The binder covers a largely helical surface of the lysozyme inhibitor LprI-like N-terminal domain-containing protein. At one end, a glycine-rich loop lies beside a hydrophobic patch of valine, methionine and isoleucine. From there the surface runs along helices that expose more polar and charged side chains.

Target sequence: MLLRRLVPGLLVLALAAPEAFAASDPIDPQKEYSPAYDACLNSGDAIKGVTVAMAGCTNEELQKQDARLNRAYKAVMARRSKAEQAKLRTVQRAWIKRRDAECQEDLTGGTIDMLNIGGCHLSMTTVRAVELERMAKKR

Starting design, a 65-residue minibinder: MTDMAEFFFAMLSLFLTILRRGKATRRDAEEFRAFAERFQAENGPDPEDPEVRSGMAETDRFLAQ

The predicted pose of the binder on its target:
Amino acid sequence: MLLRRLVPGLLVLALAAPEAFAASDPIDPQKEYSPAYDACLNSGDAIKGVTVAMAGCTNEELQKQDARLNRAYKAVMARRSKAEQAKLRTVQRAWIKRRDAECQEDLTGGTIDMLNIGGCHLSMTTVRAVELERMAKKR
Amino acid sequence: MTDMAEFFFAMLSLFLTILRRGKATRRDAEEFRAFAERFQAENGPDPEDPEVRSGMAETDRFLAQ
């Protein structure tokens, strides 16, 4: 069996994956959230497990990370040529569409959907903000 | 660039769908009302926007039952 050519190719790509990421560390969005996020989740109806209250905490943190993303995006744009600005704008618009599509998968039809959609937006926006911050720091 | 006003409209639409399907408790509607007020104070759409006013009126009618 089998497709030994495919298995060695996949194995080579897997072994090269750490080298492909040598310029950047993995991003854990949980480490990037503000202290206010944990404080919100540990108070009021959110700590009692009221789903919409928990989603409110997530959405408040999303506002902060969205602002962070926008600042980082502007910082990257400020250091790019017109051609590179156009490319980044196209990439960022595609990223927005991908995030919006991915975060609306697997809906249940209940209030947990608000928490899951908000959490997905928060996670992806935070990761993107850090990626853009790292791009802005490169010379 | 994320538009937080568009995100608010998506959450409003979602909550109203859940409410119309009878899958939101009274407490959920109370918490959504509170969330909407805080969100609009920061980065949300104009509270006078007709879609916002209509959606909040529907939420308030549910709470008045």

Two binder helices form most of the interface. The first presents M4, F7, M11, L14, F15 and I18, and the second presents R27, D28, E31, F32, F35, F39 and N43. Each mutant is made from the best design so far, called the parent, and is compared with it. All structures and binding outcomes here come from computation, and none has been measured.

The first mutant combines T2→N and D28→W. In the parent, T2 hydrogen-bonds to the target's D66, while D28 rests against the target's V52 and T111. This mutant is predicted to bind far worse, and it has no reliable bound arrangement to inspect. Tryptophan may be too large for the space the aspartate occupies, but the effects of the two edits cannot be separated.

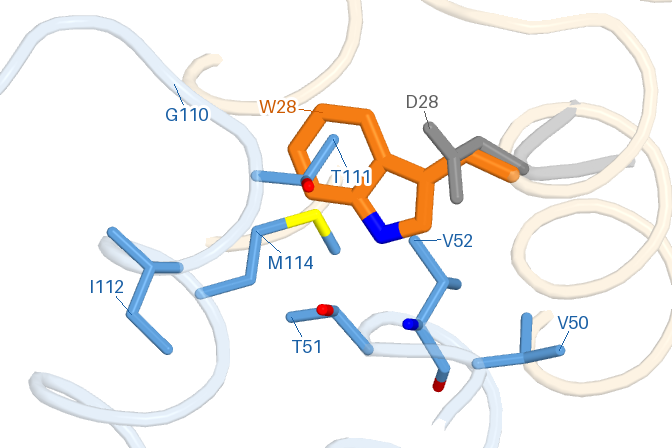
D28→W is overlaid on the parent's pose, with the old side chain in gray, the new one in orange and target residues, including V52, T111 and M114, in blue. These views use one predicted model apiece and draw its polar contacts as dashes; the description keeps to bonds found in a majority of the models.

Next come F15→K in the first helix and F39→Y in the second. F15 lies against the target's M114, and F39 against its Q63. Predicted binding is far worse, with no dependable placement of the binder. A plausible cause is the lysine, which would bring a charge to a hydrophobic contact, although the tyrosine's added hydroxyl could also contribute.

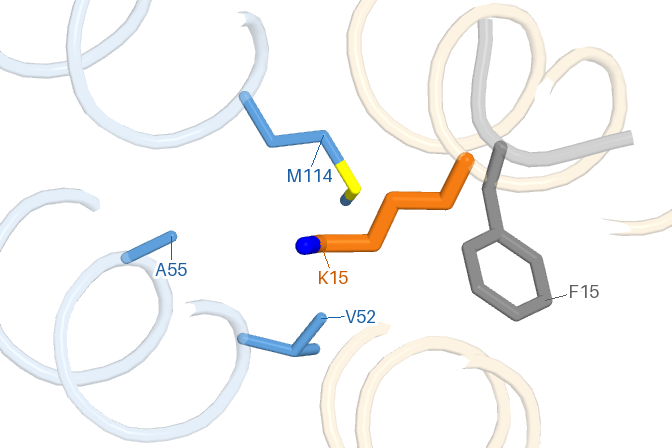
F15→K is overlaid on the parent's pose near the target's V52, A55 and M114.

F35→G removes a second-helix ring that sits against the target's N59. The mutant is predicted to bind far worse, and its position on the target is uncertain. Glycine leaves no side chain to cover this surface and also tends to destabilize helices, so the loss may reflect both packing and folding.

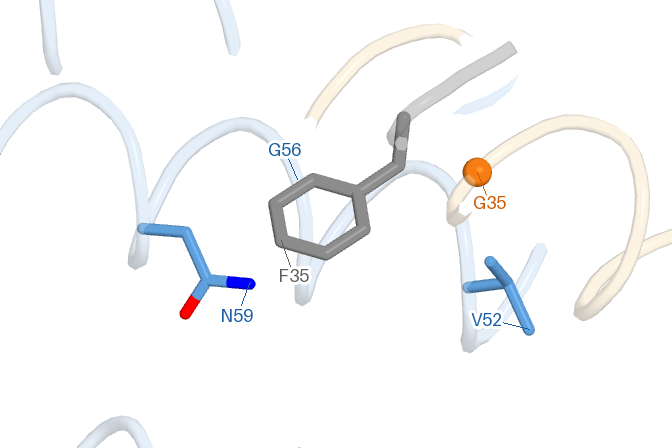
F35→G is shown with the target's V52, G56 and N59.

Near the start of the first helix, M4→V replaces a methionine that touches the target's L62, Q63 and D66. Here the prediction is far worse binding, without a trustworthy model of the complex. Valine is short and branches close to the backbone, so it probably cannot reach across these residues as a flexible methionine does.

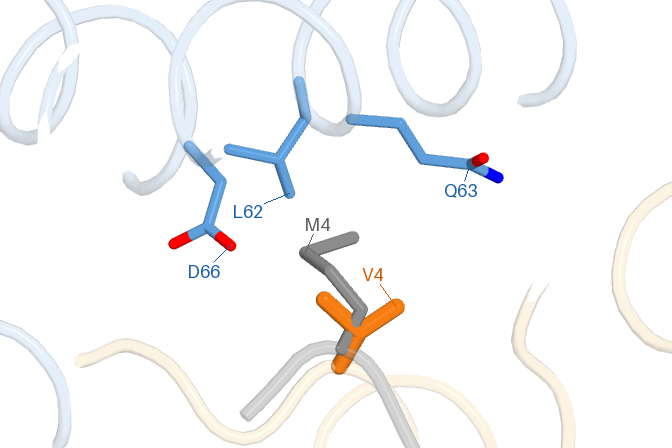
M4→V is shown beside the target's L62, Q63 and D66.

One helical turn along, F7→L changes a residue nestled among the target's N59, L62 and H121. This mutant is predicted to bind worse, and its new contacts cannot be assigned with confidence. Since leucine is also hydrophobic, the result suggests that the size or flat shape of the ring matters at this site.

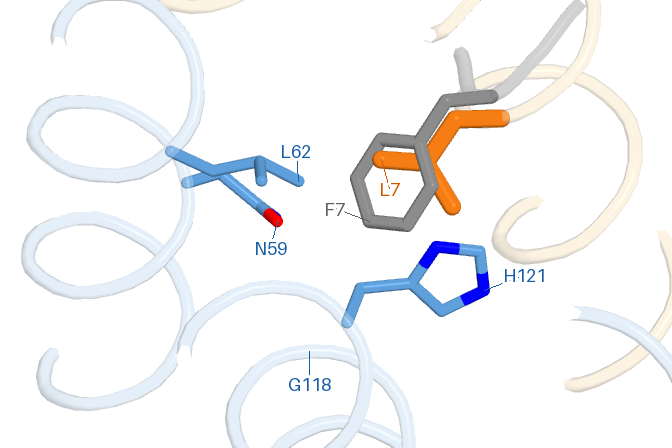
F7→L appears among the target's N59, L62, G118 and H121.

Another mutant pairs M4→Y with E42→I. M4 spans the target's L62, Q63 and D66, whereas E42, in the second helix, only grazes the target's Q63. The pair is predicted to bind worse, and no clear binding geometry emerges. A rigid ring may fit less well than methionine's adaptable chain, though the loss of the glutamate could share the blame.

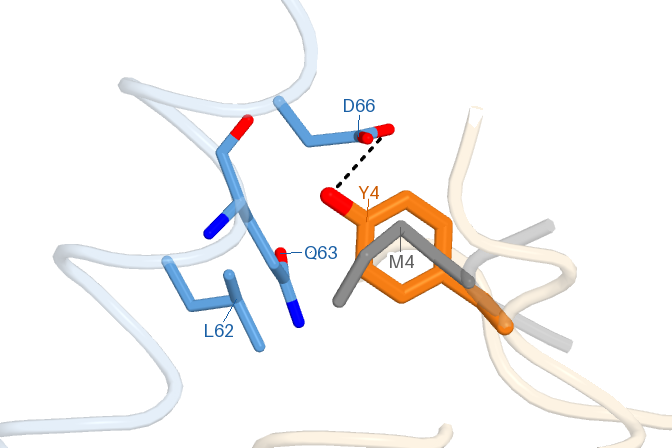
M4→Y is drawn with the target's L62, Q63 and D66.

I18→A shortens a side chain late in the first helix, where the isoleucine meets G110 and T111 in the target's glycine-rich loop. The mutant is predicted to bind far better and becomes the parent. Alanine touches the same loop residues. At the binder's N-terminus, M1 and T2 gain backbone hydrogen bonds to the target's D66, and M1 settles against the target's L69. The likely explanation is that isoleucine crowds the loop, and that a methyl group lets the whole helix seat more comfortably. An edit can thus alter contacts far from its own position.

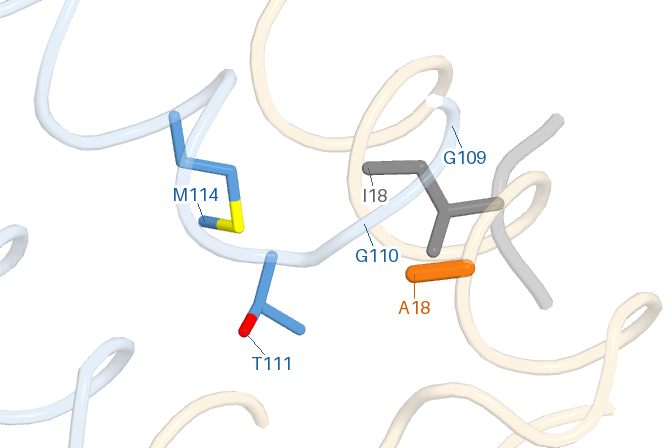
I18→A is shown with the target's G109, G110, T111 and M114.

On this A18 parent, D28→Y replaces an aspartate that hydrogen-bonds to the backbone of the target's V52 and touches both V52 and T111. Binding is predicted to be far worse, and the binder cannot be placed reliably. This single edit shows that position 28 matters in its own right. Tyrosine probably forfeits the hydrogen bond while crowding a site suited to a short side chain.

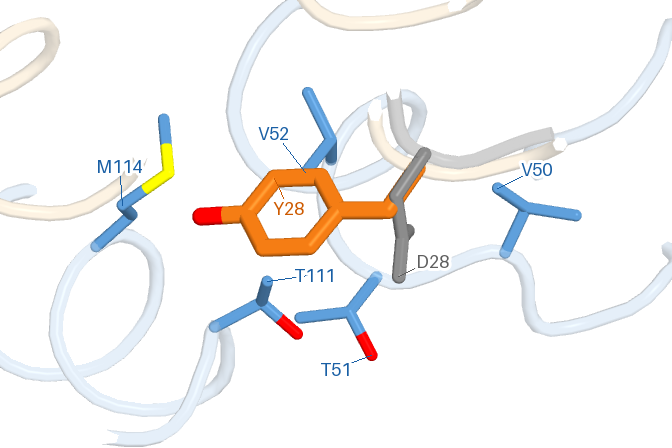
D28→Y is overlaid on the parent's pose near the target's V50, T51, V52 and T111.

E48→D shortens an acidic residue in a binder loop that has no lasting contact with the target. Predicted binding is about the same, so the parent keeps E48. The aspartate also stays clear of the target, which probably explains why this conservative change matters so little.

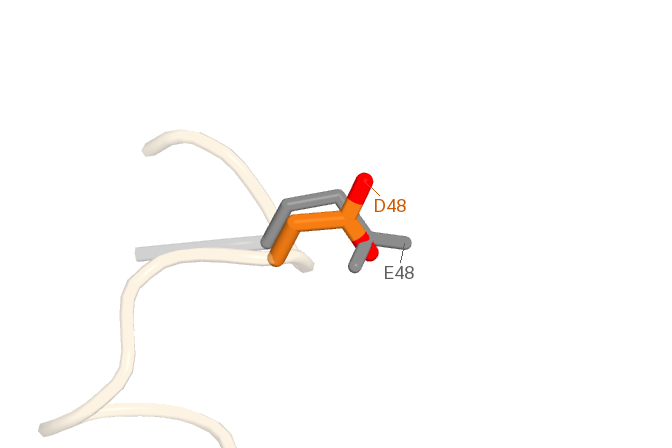
E48→D is shown with no target residue near enough to be drawn.

In the loop between the two interface helices, K23→R exchanges one positive side chain for another. The lysine hydrogen-bonds to the backbone of the target's T108 and leans on its G110. The mutant is predicted to bind about as well as the parent and is not carried forward. Arginine makes the same contacts, suggesting that either long hydrogen-bond donor can serve.

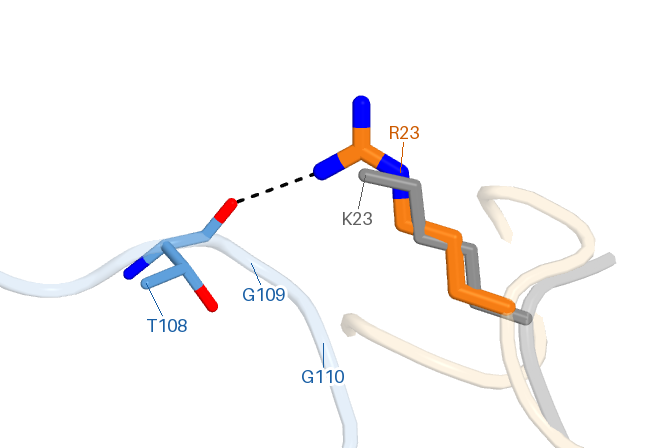
K23→R is drawn beside the target's T108, G109 and G110.

E6→R reverses the charge of a first-helix residue that makes no persistent contact with the target. This mutant is predicted to bind better, and R6 joins A18 in the parent. The arginine forms a salt bridge with the target's D100, although it also approaches the positive R99 next to it. The binder's D3 now pairs with that R99 while coming near the target's negative D66. Elsewhere, the binder's N43 gains packing against the target's Q63, and M1 loses its contacts with the target's D66, L69 and N70. A better overall match of charges seems to outweigh these losses and repulsions.

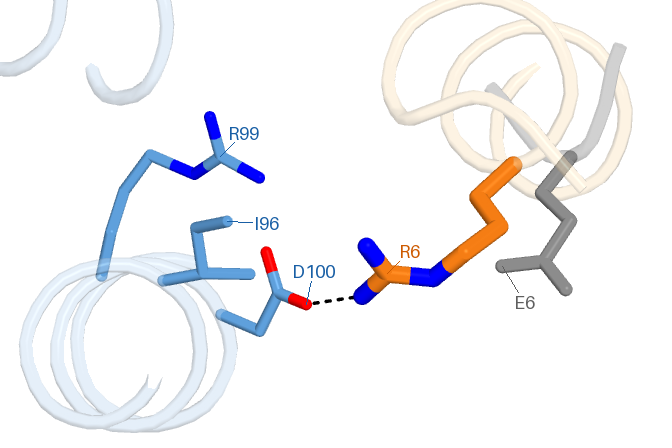
E6→R is shown with the target's I96, R99 and D100.

T17→N and D28→N are then made together. T17 only brushes the target's G109, while D28 holds its hydrogen bond to the backbone of the target's V52 and packs against V52 and T111. The combination is predicted to bind far worse. N17 has no stable contact, and N28 loses the hydrogen bond and merely skims its two target neighbours. Asparagine is nearly the size of aspartate, so the carboxylate itself may be needed as a strong hydrogen-bond acceptor. That would fit the tryptophan and tyrosine results too, though a cost from T17→N cannot be excluded.

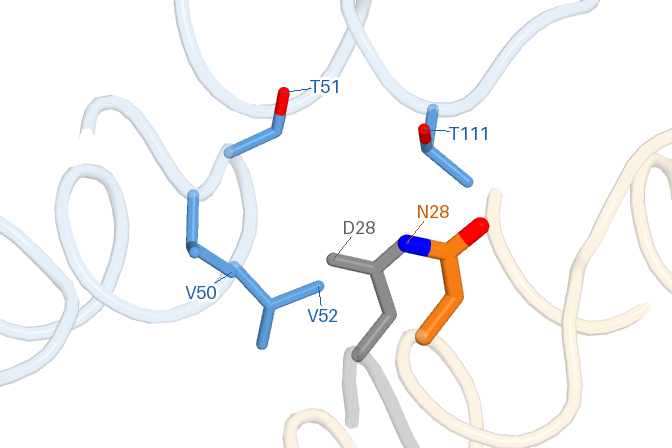
D28→N appears with the target's V50, T51, V52 and T111.

A10→L enlarges a first-helix residue that has no regular contact with the target. Predicted binding is essentially unchanged, and the parent retains alanine. The leucine does reach the target's Q104, while the binder's M11 gains a contact with the target's N59 and loses one with its I117. These changes may cancel out, a reminder that an added contact need not improve the interface as a whole.

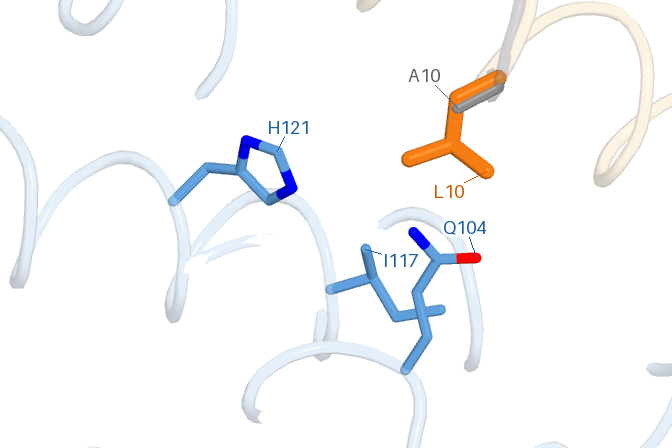
A10→L is shown near the target's Q104, I117 and H121.

The next mutant carries R6→G and F39→L. R6 pairs with the target's D100 close to R99, and F39 covers the target's Q63. It is predicted to bind far worse. G6 no longer engages the target, and L39 makes only glancing contact with the target's N59 and Q63. The binder also loses D3's salt bridge to R99 and N43's hydrogen bond to Q63, although M1 finds new contacts with the target's N70, Y73 and Q92. Both helices appear to lose some grip, so neither edit can be singled out.

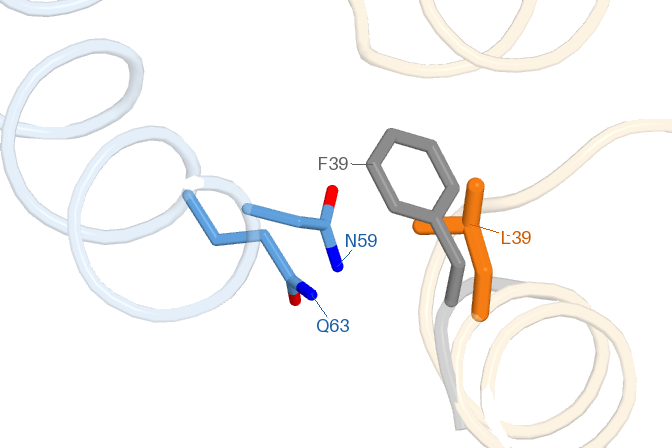
F39→L is drawn with the target's N59 and Q63.

K23→R returns, now on the parent containing R6, in which the lysine touches the target's G110 without the hydrogen bond to T108. The mutant is predicted to bind neither better nor worse, and lysine stays. Arginine keeps the G110 contact and restores the bond to the target's T108 backbone. Such a bond may be worth little at the rim of an interface, where water can satisfy both partners.

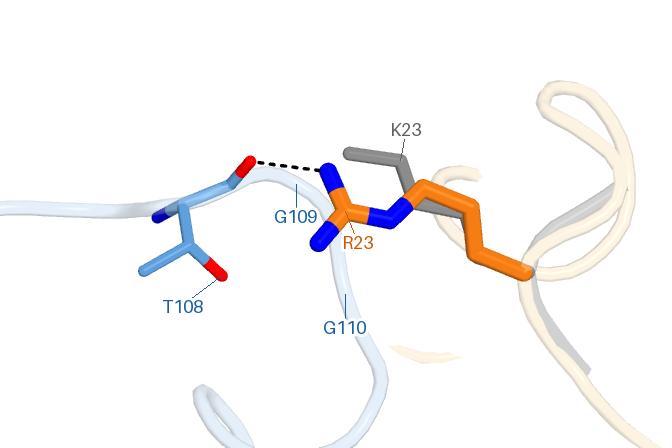
K23→R is shown in the R6 background with the target's T108, G109 and G110.

M4→L and M11→L replace both methionines of the first helix. M4 lies across the target's L62, Q63 and D66, and M11 against its M114 and I117. The prediction is worse binding. L4 keeps the same partners, but L11 retains only M114. Smaller shifts follow: the binder's L14, F32 and F39 pick up the target's L107, V52 and N59 respectively, while N43 loses its packing against Q63. Leucine's shorter, branched shape may follow the surface less closely than methionine, at either position or both.

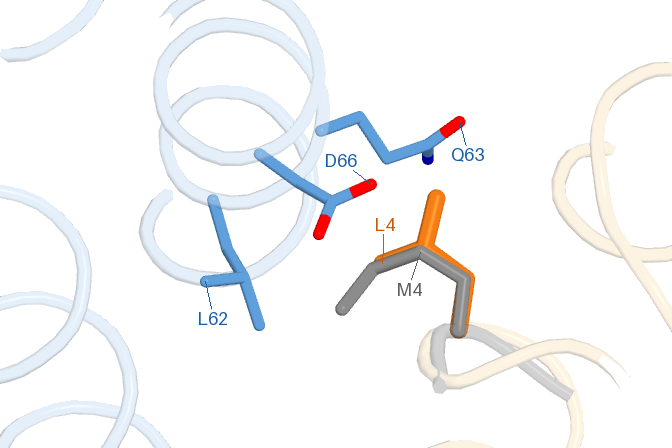
M4→L appears beside the target's L62, Q63 and D66.

At the end of the second helix, N43→H changes a residue that both hydrogen-bonds to and rests against the target's Q63. Predicted binding stays level, and the edit is not kept. Histidine preserves both interactions, presumably because a ring nitrogen can stand in for the asparagine's amide.

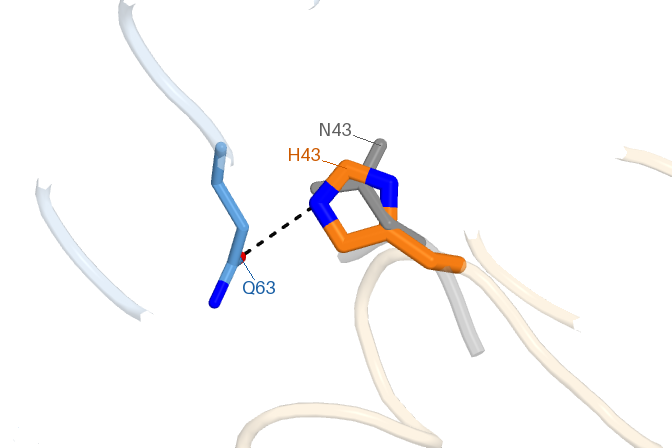
N43→H is shown with the target's Q63.

F35→W is combined with P45→I. F35 lies against the target's N59, while P45 sits in a binder loop with no sustained target contact. This mutant is predicted to bind better, and both edits are kept. W35 still covers N59, and I45 remains off the interface. The binder's E42 gains a hydrogen bond to the target's Q63, while N43 stops packing against that residue. A broader ring may cover the target helix more fully, consistent with the large loss for glycine at position 35. However, replacing proline could also change the loop's conformation, so the credit belongs to the pair.

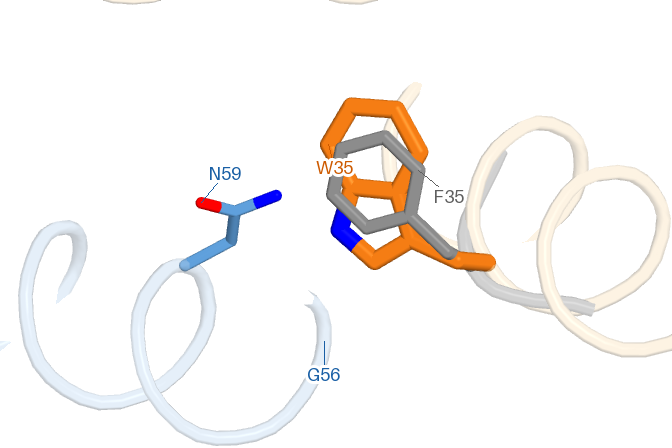
F35→W is drawn with the target's G56 and N59.

The best design overall carries E6→R, I18→A, F35→W and P45→I, and it is predicted to bind far better than the starting design, with a confidently modelled interface.

Final sequence: MTDMARFFFAMLSLFLTALRRGKATRRDAEEFRAWAERFQAENGIDPEDPEVRSGMAETDRFLAQ

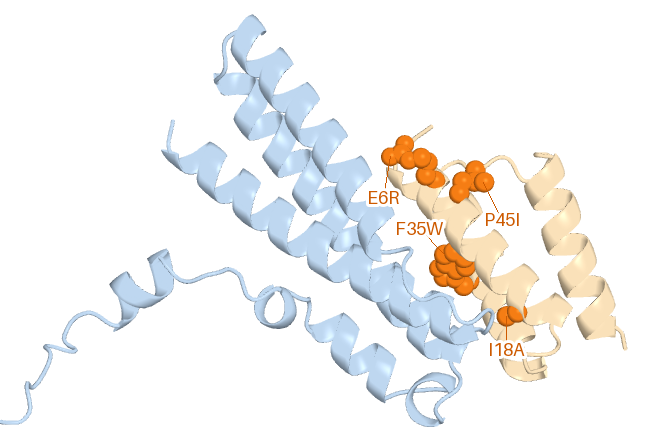
The whole final complex is shown with the target in pale blue, the binder in pale orange and the side chains that differ from the start as orange spheres.

Against this target, the predictions favor a hydrophobic face with side chains sized to each site. The binder's M11, L14, F15 and F32 gather around the target's M114, a patch probably best kept free of charge. Position 4 favors a long, flexible methionine across the target's L62, Q63 and D66. Aromatic rings suit positions 7 and 35 near the target's N59, and probably position 39 over its Q63. Position 18, facing the target's G110 and T111, strongly favors a small alanine over isoleucine.

Around that core, the predictions favor aspartate at position 28, bonded to the backbone of the target's V52. Arginine is preferred to glutamate at position 6, perhaps for the local balance of charge: the final model keeps the salt bridge from D3 to the target's R99, but no longer shows the one from R6 to D100. The binder's R27 and R38 form salt bridges with the target's D45 and E60, though no mutant tests them. There is some latitude at the edges, with lysine or arginine at position 23 and asparagine or histidine at position 43. The changes to avoid, on these predictions, are crowding the glycine-rich loop, replacing D28, shrinking the interface rings and trading the first helix's methionines for branched side chains.